The starting design is a helical minibinder of 93 residues that rests its third and fourth helices against the target, a ferredoxin.

Target sequence: MRDNLNPNTLFTTLNSTRAMSDRSARAILFAGGTGAASIVGIARRLALAGQRFELHNFARSGEHAPLHDEIDALRSHGAVYHYFDLPHELYAEKSAHAMSPARANTQVYCSGPPAFTDLIARQAREWVYASNVHTIAQGDRAA

Starting binder: SLRALIREARRRLRELVRAAAGGSDRDKRELLEYLDRLIDELEGDPDASPASLFRTLKAFKKKAMELMPDDEEFLNDITDAIADFKEAMRRLR

Here is the predicted structure of the unmutated complex.
Amino acid sequence: MRDNLNPNTLFTTLNSTRAMSDRSARAILFAGGTGAASIVGIARRLALAGQRFELHNFARSGEHAPLHDEIDALRSHGAVYHYFDLPHELYAEKSAHAMSPARANTQVYCSGPPAFTDLIARQAREWVYASNVHTIAQGDRAA
Amino acid sequence: SLRALIREARRRLRELVRAAAGGSDRDKRELLEYLDRLIDELEGDPDASPASLFRTLKAFKKKAMELMPDDEEFLNDITDAIADFKEAMRRLR
């Protein structure tokens, strides 16, 4: 069977190579509520190391979102997505979509209420090595 | 169609397993048997949907990580294939 040599095939090949490199270097960060401080700290360290990341911030309201402006400032170093006032059942859909698919060597960091971090850790283990899933306690200094 | 994507998923994932540089012959055989079981279940399910196929692909990758954890290139090739199928399934809408 003959391969298709159209521009889409070449574009897909180039994108796969870049995506593999980007995904191999990437981290996916999940902030829930007051877990935002720990996640901002991690994001800043990744930015200093030149490591790509994707940040997903879950909060009840933009008015009450912890560290909203600090998180938005991170857009210069990585992708940032906010989810405000979502019904609880939609959290699982949004976080699952954000992680799928992720390469096994992707690093996943999450911080927030225990129910939130348990959800993220369960979902992440479907895609990445268990050793690459990091749950960070709220209020702990990332030092 | 969904049925065509399911057949293509079996073919492509079997190719990746057979081509993997790592893993013992036994691990590869076990993974191929698992893949065939998952796909056979899906092909026999009259209610199969794109979501069903995606869950099957996730289950397959999880098993591959358990059986061949040290072959990062293989595991990433599986992930890239799943991304392609996710895009193809999105176009079925």

Binder residues Phe54, Lys58, Lys61, Met65 and Ile82 gather around target Trp127, while helix 4 follows the target loop from Ser100 to Asn105. Salt bridges join binder Lys58 to target Glu126 and binder Asp80 to target Arg103.

All structures and binding effects here are computed, not measured. Each design edits the parent sequence, meaning the best binder so far.

## Design 1

Q: Does changing phenylalanine 54 to glutamate, lysine 61 to glutamate and lysine 86 to glutamine leave the target more firmly bound?

A: No, far less firmly, by prediction. No reliable pose emerges. Phe54 and Lys61 lie against target Trp127 in the parent, and carboxylates plausibly suit that ring poorly.

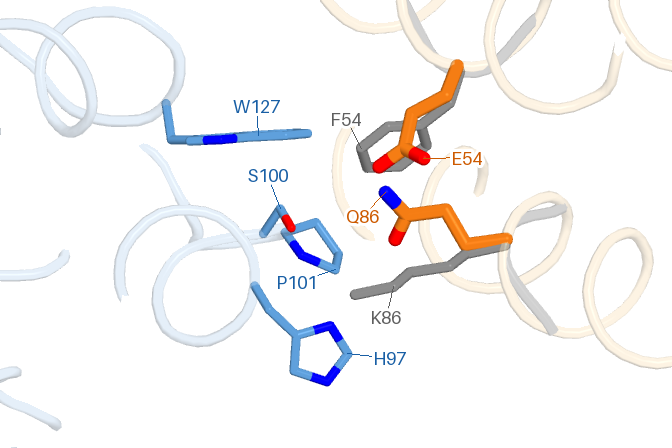
Lysine 86 to glutamine and phenylalanine 54 to glutamate on the parent pose near target His97 and Trp127, with old side chains gray, new orange and target residues blue. Throughout, dashed lines are the polar contacts of just the one model drawn; only those that persist from model to model count as bonds in the text.

## Design 2

Q: Does changing lysine 61 to threonine, glutamate 72 to lysine and isoleucine 82 to glutamine destabilize the association?

A: Yes, predicted stability falls sharply, and the binder's placement is uncertain. Ile82 normally covers target Pro101 and Trp127, so a polar replacement may contribute.

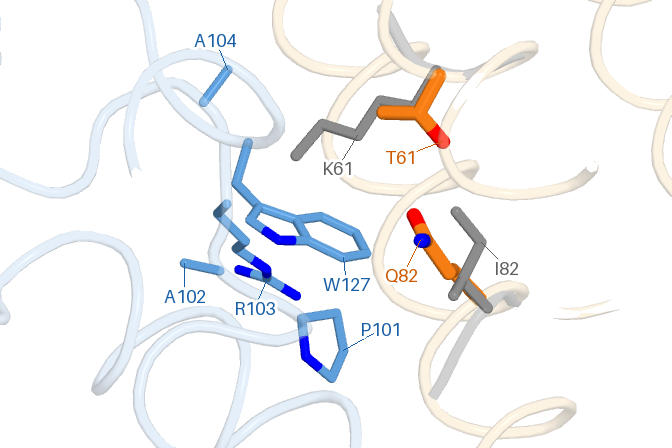
Lysine 61 to threonine and isoleucine 82 to glutamine on the parent pose, near target Pro101 and Trp127.

## Design 3

Q: Does changing methionine 65 to arginine, asparagine 76 to aspartate and arginine 90 to leucine impair binding?

A: Yes, predicted binding is badly impaired. Charges replace neutral side chains that touch target Trp127 and Arg103, but without a trustworthy pose the cause stays open.

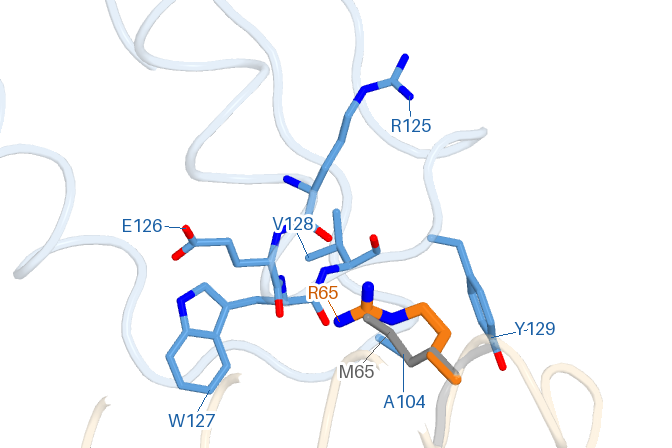
Methionine 65 to arginine on the parent pose, near target Trp127 and Tyr129.

## Design 4

Q: After changing lysine 61 to phenylalanine and threonine 79 to tryptophan, how well does the binder bind?

A: Much less well, the prediction says, with no settled pose. Thr79 sits against target Pro101, Ala102 and Arg103, where tryptophan may not fit.

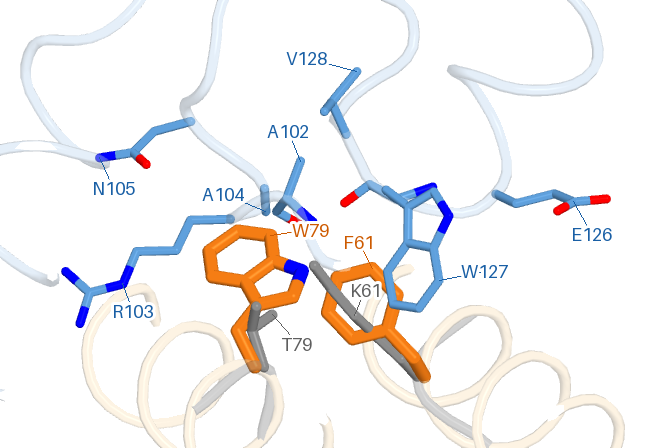
Threonine 79 to tryptophan and lysine 61 to phenylalanine on the parent pose, near target Ala102 and Trp127.

## Design 5

Q: Is the target held more firmly after changing methionine 65 to phenylalanine and asparagine 76 to glutamine?

A: No, the modelled hold is far weaker. Larger side chains might crowd target Trp127 and Arg103, though the new contacts cannot be assigned.

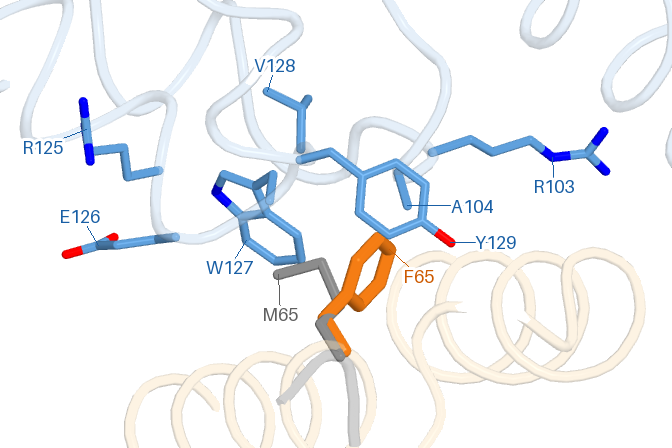
Methionine 65 to phenylalanine on the parent pose, near target Trp127 and Tyr129.

## Design 6

Q: Does changing glutamate 72 to glutamine and threonine 79 to serine make the association less stable?

A: No, it is predicted to become more stable. Ser79 gives up some packing but hydrogen-bonds to the backbone of target Ala102, perhaps because a smaller side chain positions its hydroxyl more freely. Gln72 adds contact with target Tyr129 and loses its hydrogen bond to target Asn105, which binder Asn76 now engages. Both edits carry forward.

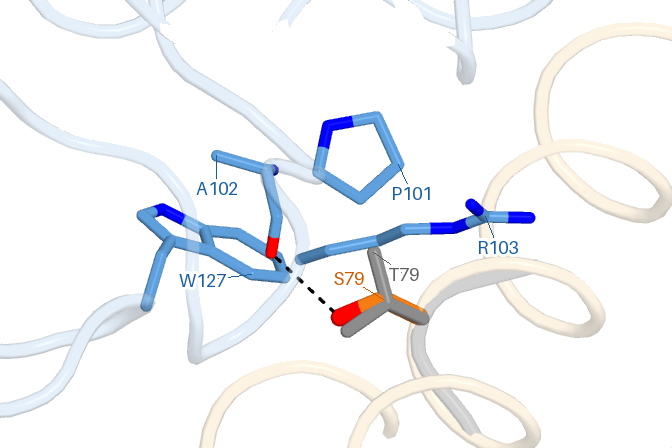
Threonine 79 to serine in the new pose, near target Ala102 and Arg103.

## Design 7

Q: Does binding suffer on changing phenylalanine 54 to isoleucine and aspartate 84 to asparagine?

A: Yes, computed binding weakens, and the pose is unresolved. Losing the ring against target Trp127 may matter, whereas Asp84 only grazes target Arg23 in the parent.

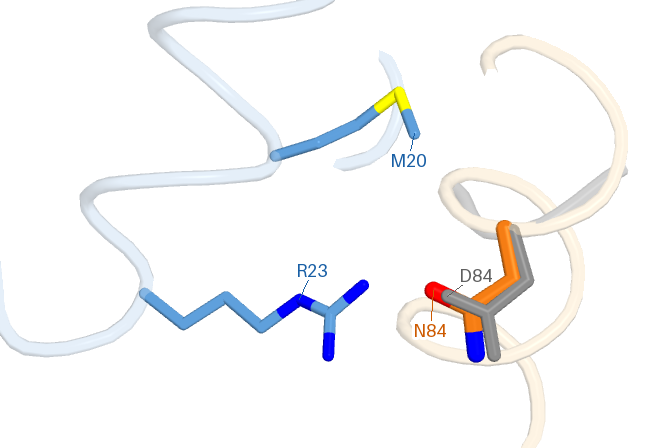
Aspartate 84 to asparagine on the parent pose, near target Met20 and Arg23.

## Design 8

Q: How does the binder fare after changing asparagine 76 to tyrosine and serine 79 to phenylalanine?

A: It is expected to bind far less well, and cannot be placed reliably. The parent's small residues hydrogen-bond to target Ala102, Ala104 and Asn105, an arrangement bulky rings probably disrupt.

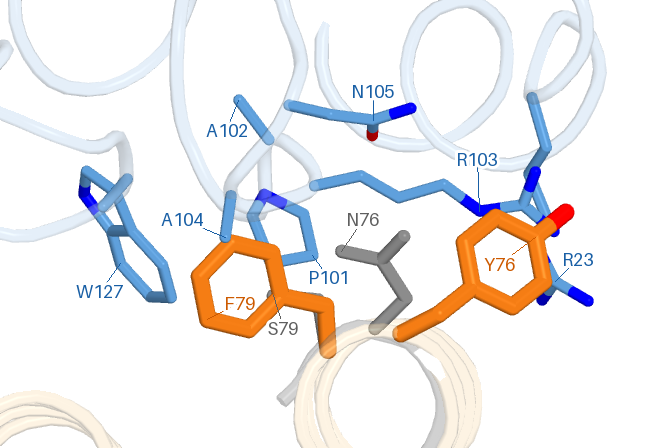
Asparagine 76 to tyrosine and serine 79 to phenylalanine on the parent pose, near target Ala102 and Asn105.

## Design 9

Q: Does changing phenylalanine 54 to glutamate, leucine 75 to tyrosine and arginine 90 to alanine tighten the hold?

A: No, the predicted hold is far looser, with no dependable pose. Glutamate again replaces a ring beside target Trp127, and tyrosine may overfill leucine's place against target Ala104 and Tyr129.

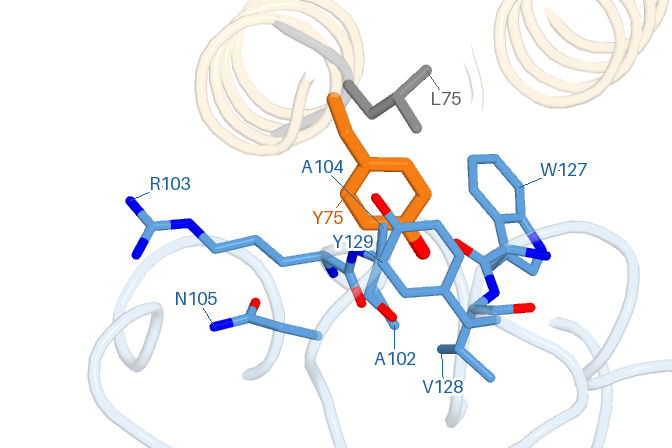
Leucine 75 to tyrosine on the parent pose, near target Ala104 and Tyr129.

## Design 10

Q: Does changing alanine 4 to glutamate, lysine 61 to tyrosine and glutamate 87 to alanine destabilize the complex?

A: No, modelled stability rises greatly. Tyr61 keeps lysine's packing and backbone hydrogen bond with target Trp127, and its ring may complement tryptophan better. Glu4 and Ala87 make no lasting contact, although Glu87 brushes target Thr17 in the parent. The pose also shifts, parting binder Met65 from target Trp127 and binder Asp80 from target Arg23, so no single edit earns the credit. All three carry forward.

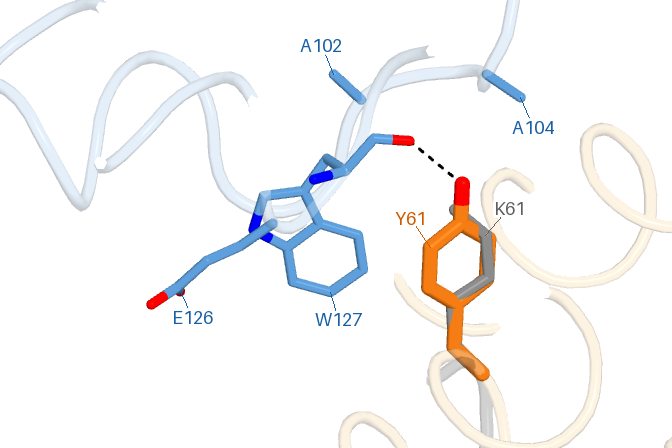
Lysine 61 to tyrosine in the new pose, near target Trp127.

## Design 11

Q: Does changing proline 69 to alanine and leucine 75 to phenylalanine impair binding?

A: Yes, severely, by prediction. Ala69 retains the backbone hydrogen bond to target Tyr129, but the binder moves, and Phe75 only skims target Ala104 and Tyr129. Leucine's shape may fit better, or proline may steady the binder loop.

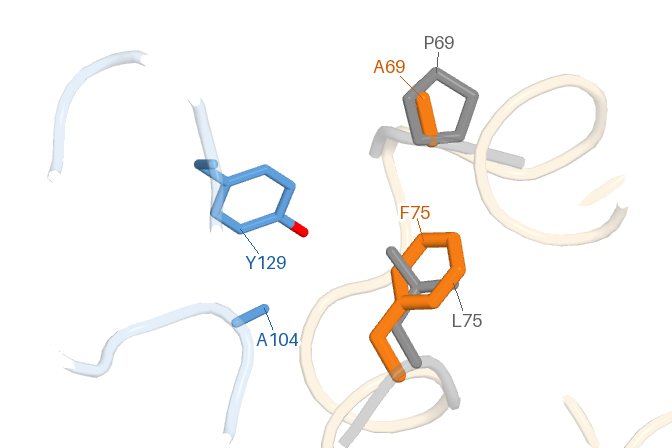
Leucine 75 to phenylalanine and proline 69 to alanine in the new pose, near target Ala104 and Tyr129.

## Design 12

Q: After changing aspartate 71 to tyrosine and isoleucine 82 to tryptophan, how well does the binder bind?

A: Less well, as modelled. Position 71 still grazes target Tyr129, and position 82 still meets target Pro101 and Trp127. The pose shifts, possibly to accommodate tryptophan.

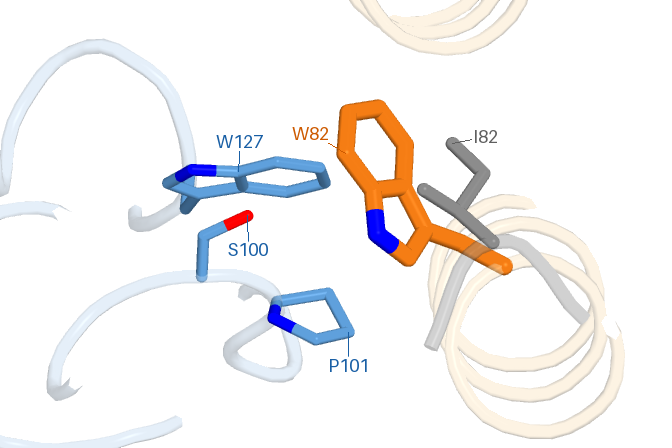
Isoleucine 82 to tryptophan, near target Pro101 and Trp127.

## Design 13

Q: Does changing arginine 7 to alanine and alanine 81 to valine leave the target more firmly bound?

A: Yes, more firmly, by prediction. The pose shifts, but neither position steadily touches the target before or after, so their contacts do not explain the gain. Both edits carry forward.

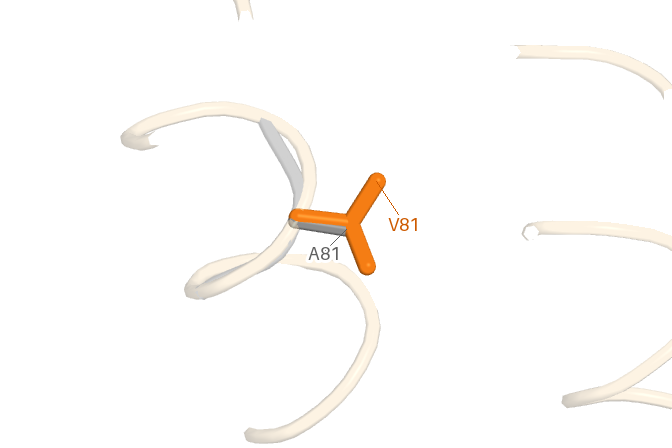
Alanine 81 to valine in the new pose, with no target residue close enough to draw.

## Design 14

Q: Does changing leucine 75 to arginine and arginine 90 to proline make the association less stable?

A: Yes, computed stability drops steeply. Arg75 hydrogen-bonds to the backbone of target Trp127 but loses packing against target Tyr129, and binder Phe54 leaves that tryptophan as the pose shifts. Proline may also distort helix 4.

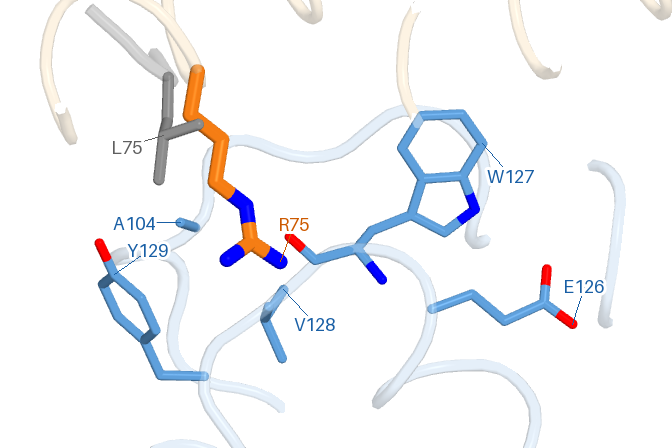
Leucine 75 to arginine, near target Ala104, Trp127 and Tyr129.

## Design 15

Q: Does changing alanine 88 to serine, arginine 90 to glutamine and arginine 91 to threonine impair binding?

A: No, predicted binding is about the same. Packing against target Leu14 and glancing contacts with target His97 and Thr13 disappear, suggesting they matter little. The parent sequence stays.

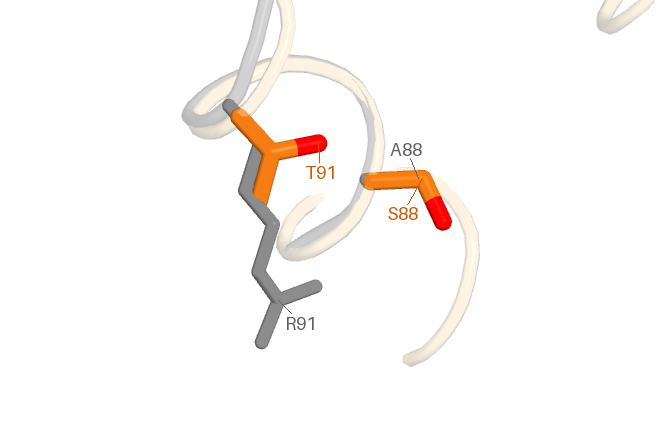
Arginine 91 to threonine and alanine 88 to serine in the new pose, with no target residue close enough to draw.

## Design 16

Q: How does the binder fare after changing lysine 58 to phenylalanine and lysine 86 to tyrosine?

A: It is expected to bind less well. Phe58 touches target Trp127, and Tyr86 meets target Leu14 and Pro101. That packing apparently cannot replace the salt bridge to target Glu126 and the hydrogen bonds to target His97 and Ser100.

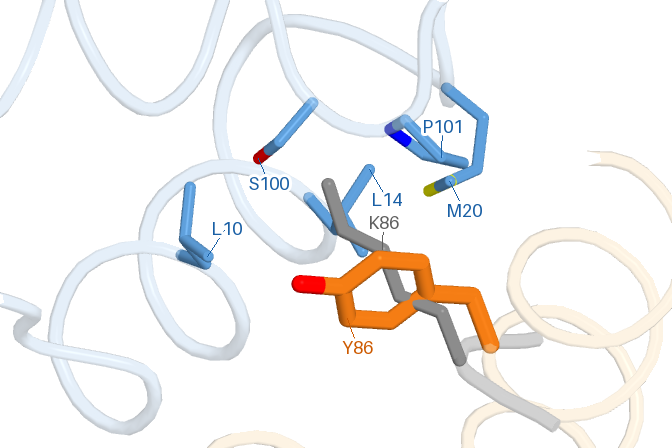
Lysine 86 to tyrosine in the new pose, near target Leu14 and Pro101.

## Design 17

Q: Is the target held more firmly after changing tyrosine 61 to lysine and serine 79 to alanine?

A: No, far less firmly, as computed. Lys61 keeps the same kinds of contact with target Trp127, but Ala79 lacks the hydroxyl that bonds to target Arg23 and Ala102, and binder Leu75 loses target Ala104. The missing ring, hydroxyl or both could be responsible.

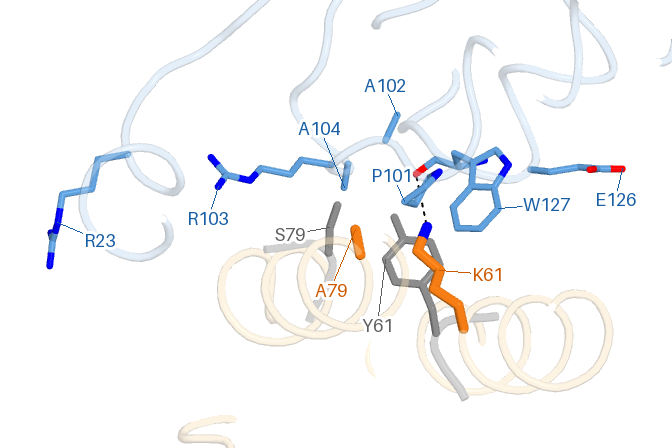
Tyrosine 61 to lysine and serine 79 to alanine, near target Arg23, Ala102 and Trp127.

## Design 18

Q: Does changing glutamine 72 to glutamate and methionine 89 to isoleucine destabilize the complex?

A: No, predicted stability is about the same. Glu72 keeps contact with target Asn105 and Tyr129 and adds a hydrogen bond to the former, while position 89 stays off the interface. This hints that serine mattered more in design 6. The parent sequence stays.

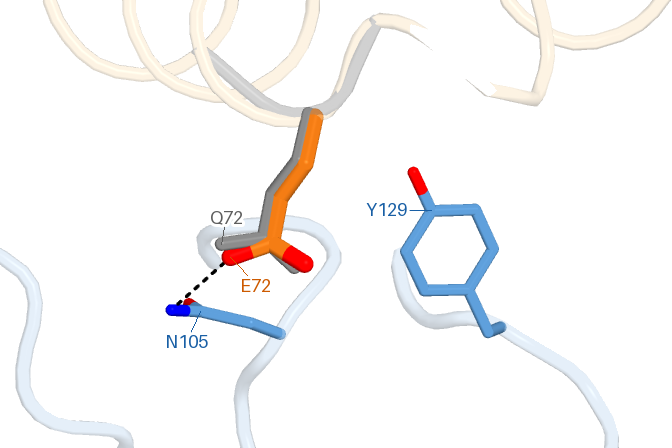
Glutamine 72 to glutamate in the new pose, near target Asn105 and Tyr129.

## Design 19

Q: Does changing methionine 65 to tyrosine and aspartate 80 to glutamate impair binding?

A: Yes, modelled binding is impaired. Tyr65 still meets target Tyr129, and Glu80 keeps the parent's salt bridges to target Arg23 and Arg103, so the contacts offer no clear reason.

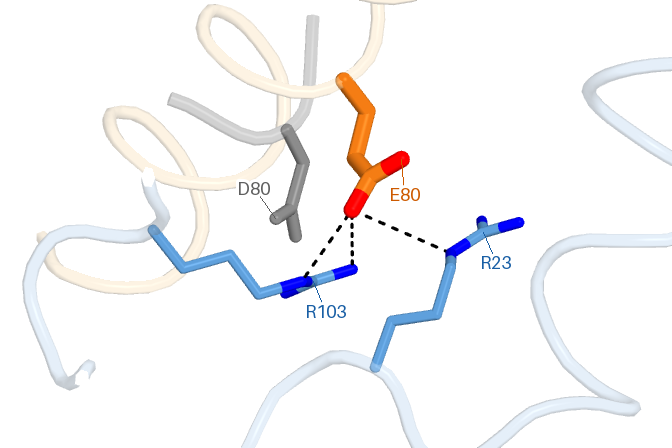
Aspartate 80 to glutamate, near target Arg23 and Arg103.

## What this target wants

The best binder is design 13, which includes the edits of designs 6 and 10 and is predicted to bind far better than the start.

Final binder: SLRELIAEARRRLRELVRAAAGGSDRDKRELLEYLDRLIDELEGDPDASPASLFRTLKAFYKKAMELMPDDQEFLNDISDVIADFKAAMRRLR

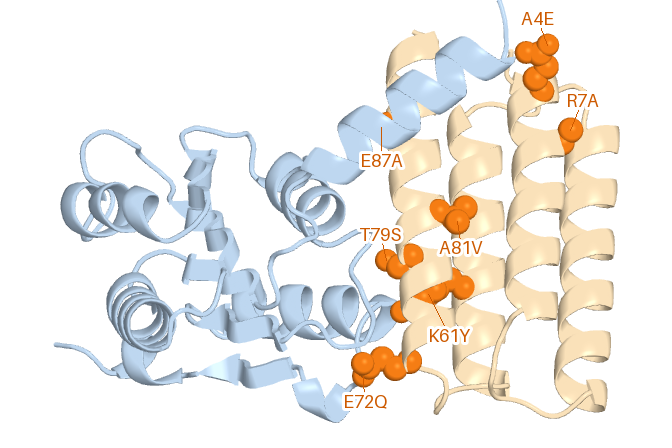
The final complex, with the target pale blue, the binder pale orange and side chains that differ from the start as orange spheres.

The predictions favor aromatic and hydrophobic cover for target Trp127, supplied by binder Phe54, Tyr61 and Ile82, with binder Leu75 and Met65 against target Tyr129. Along the target loop from Ala102 to Asn105, they favor compact hydrogen-bonding side chains, binder Asn76 and Ser79. Charged partners complete the interface: binder Lys58 with target Glu126, binder Asp80 with target Arg23 and Arg103, and binder Lys86 with target His97 and Ser100. Binder position 72 appears to accept glutamine or glutamate.

Designs fare worse in prediction with rings at binder positions 65, 75, 76, 79 or 82, arginine at 75, or replacements for Phe54, Lys58 and Lys86. Because these edits always come in groups, each preference remains an inference.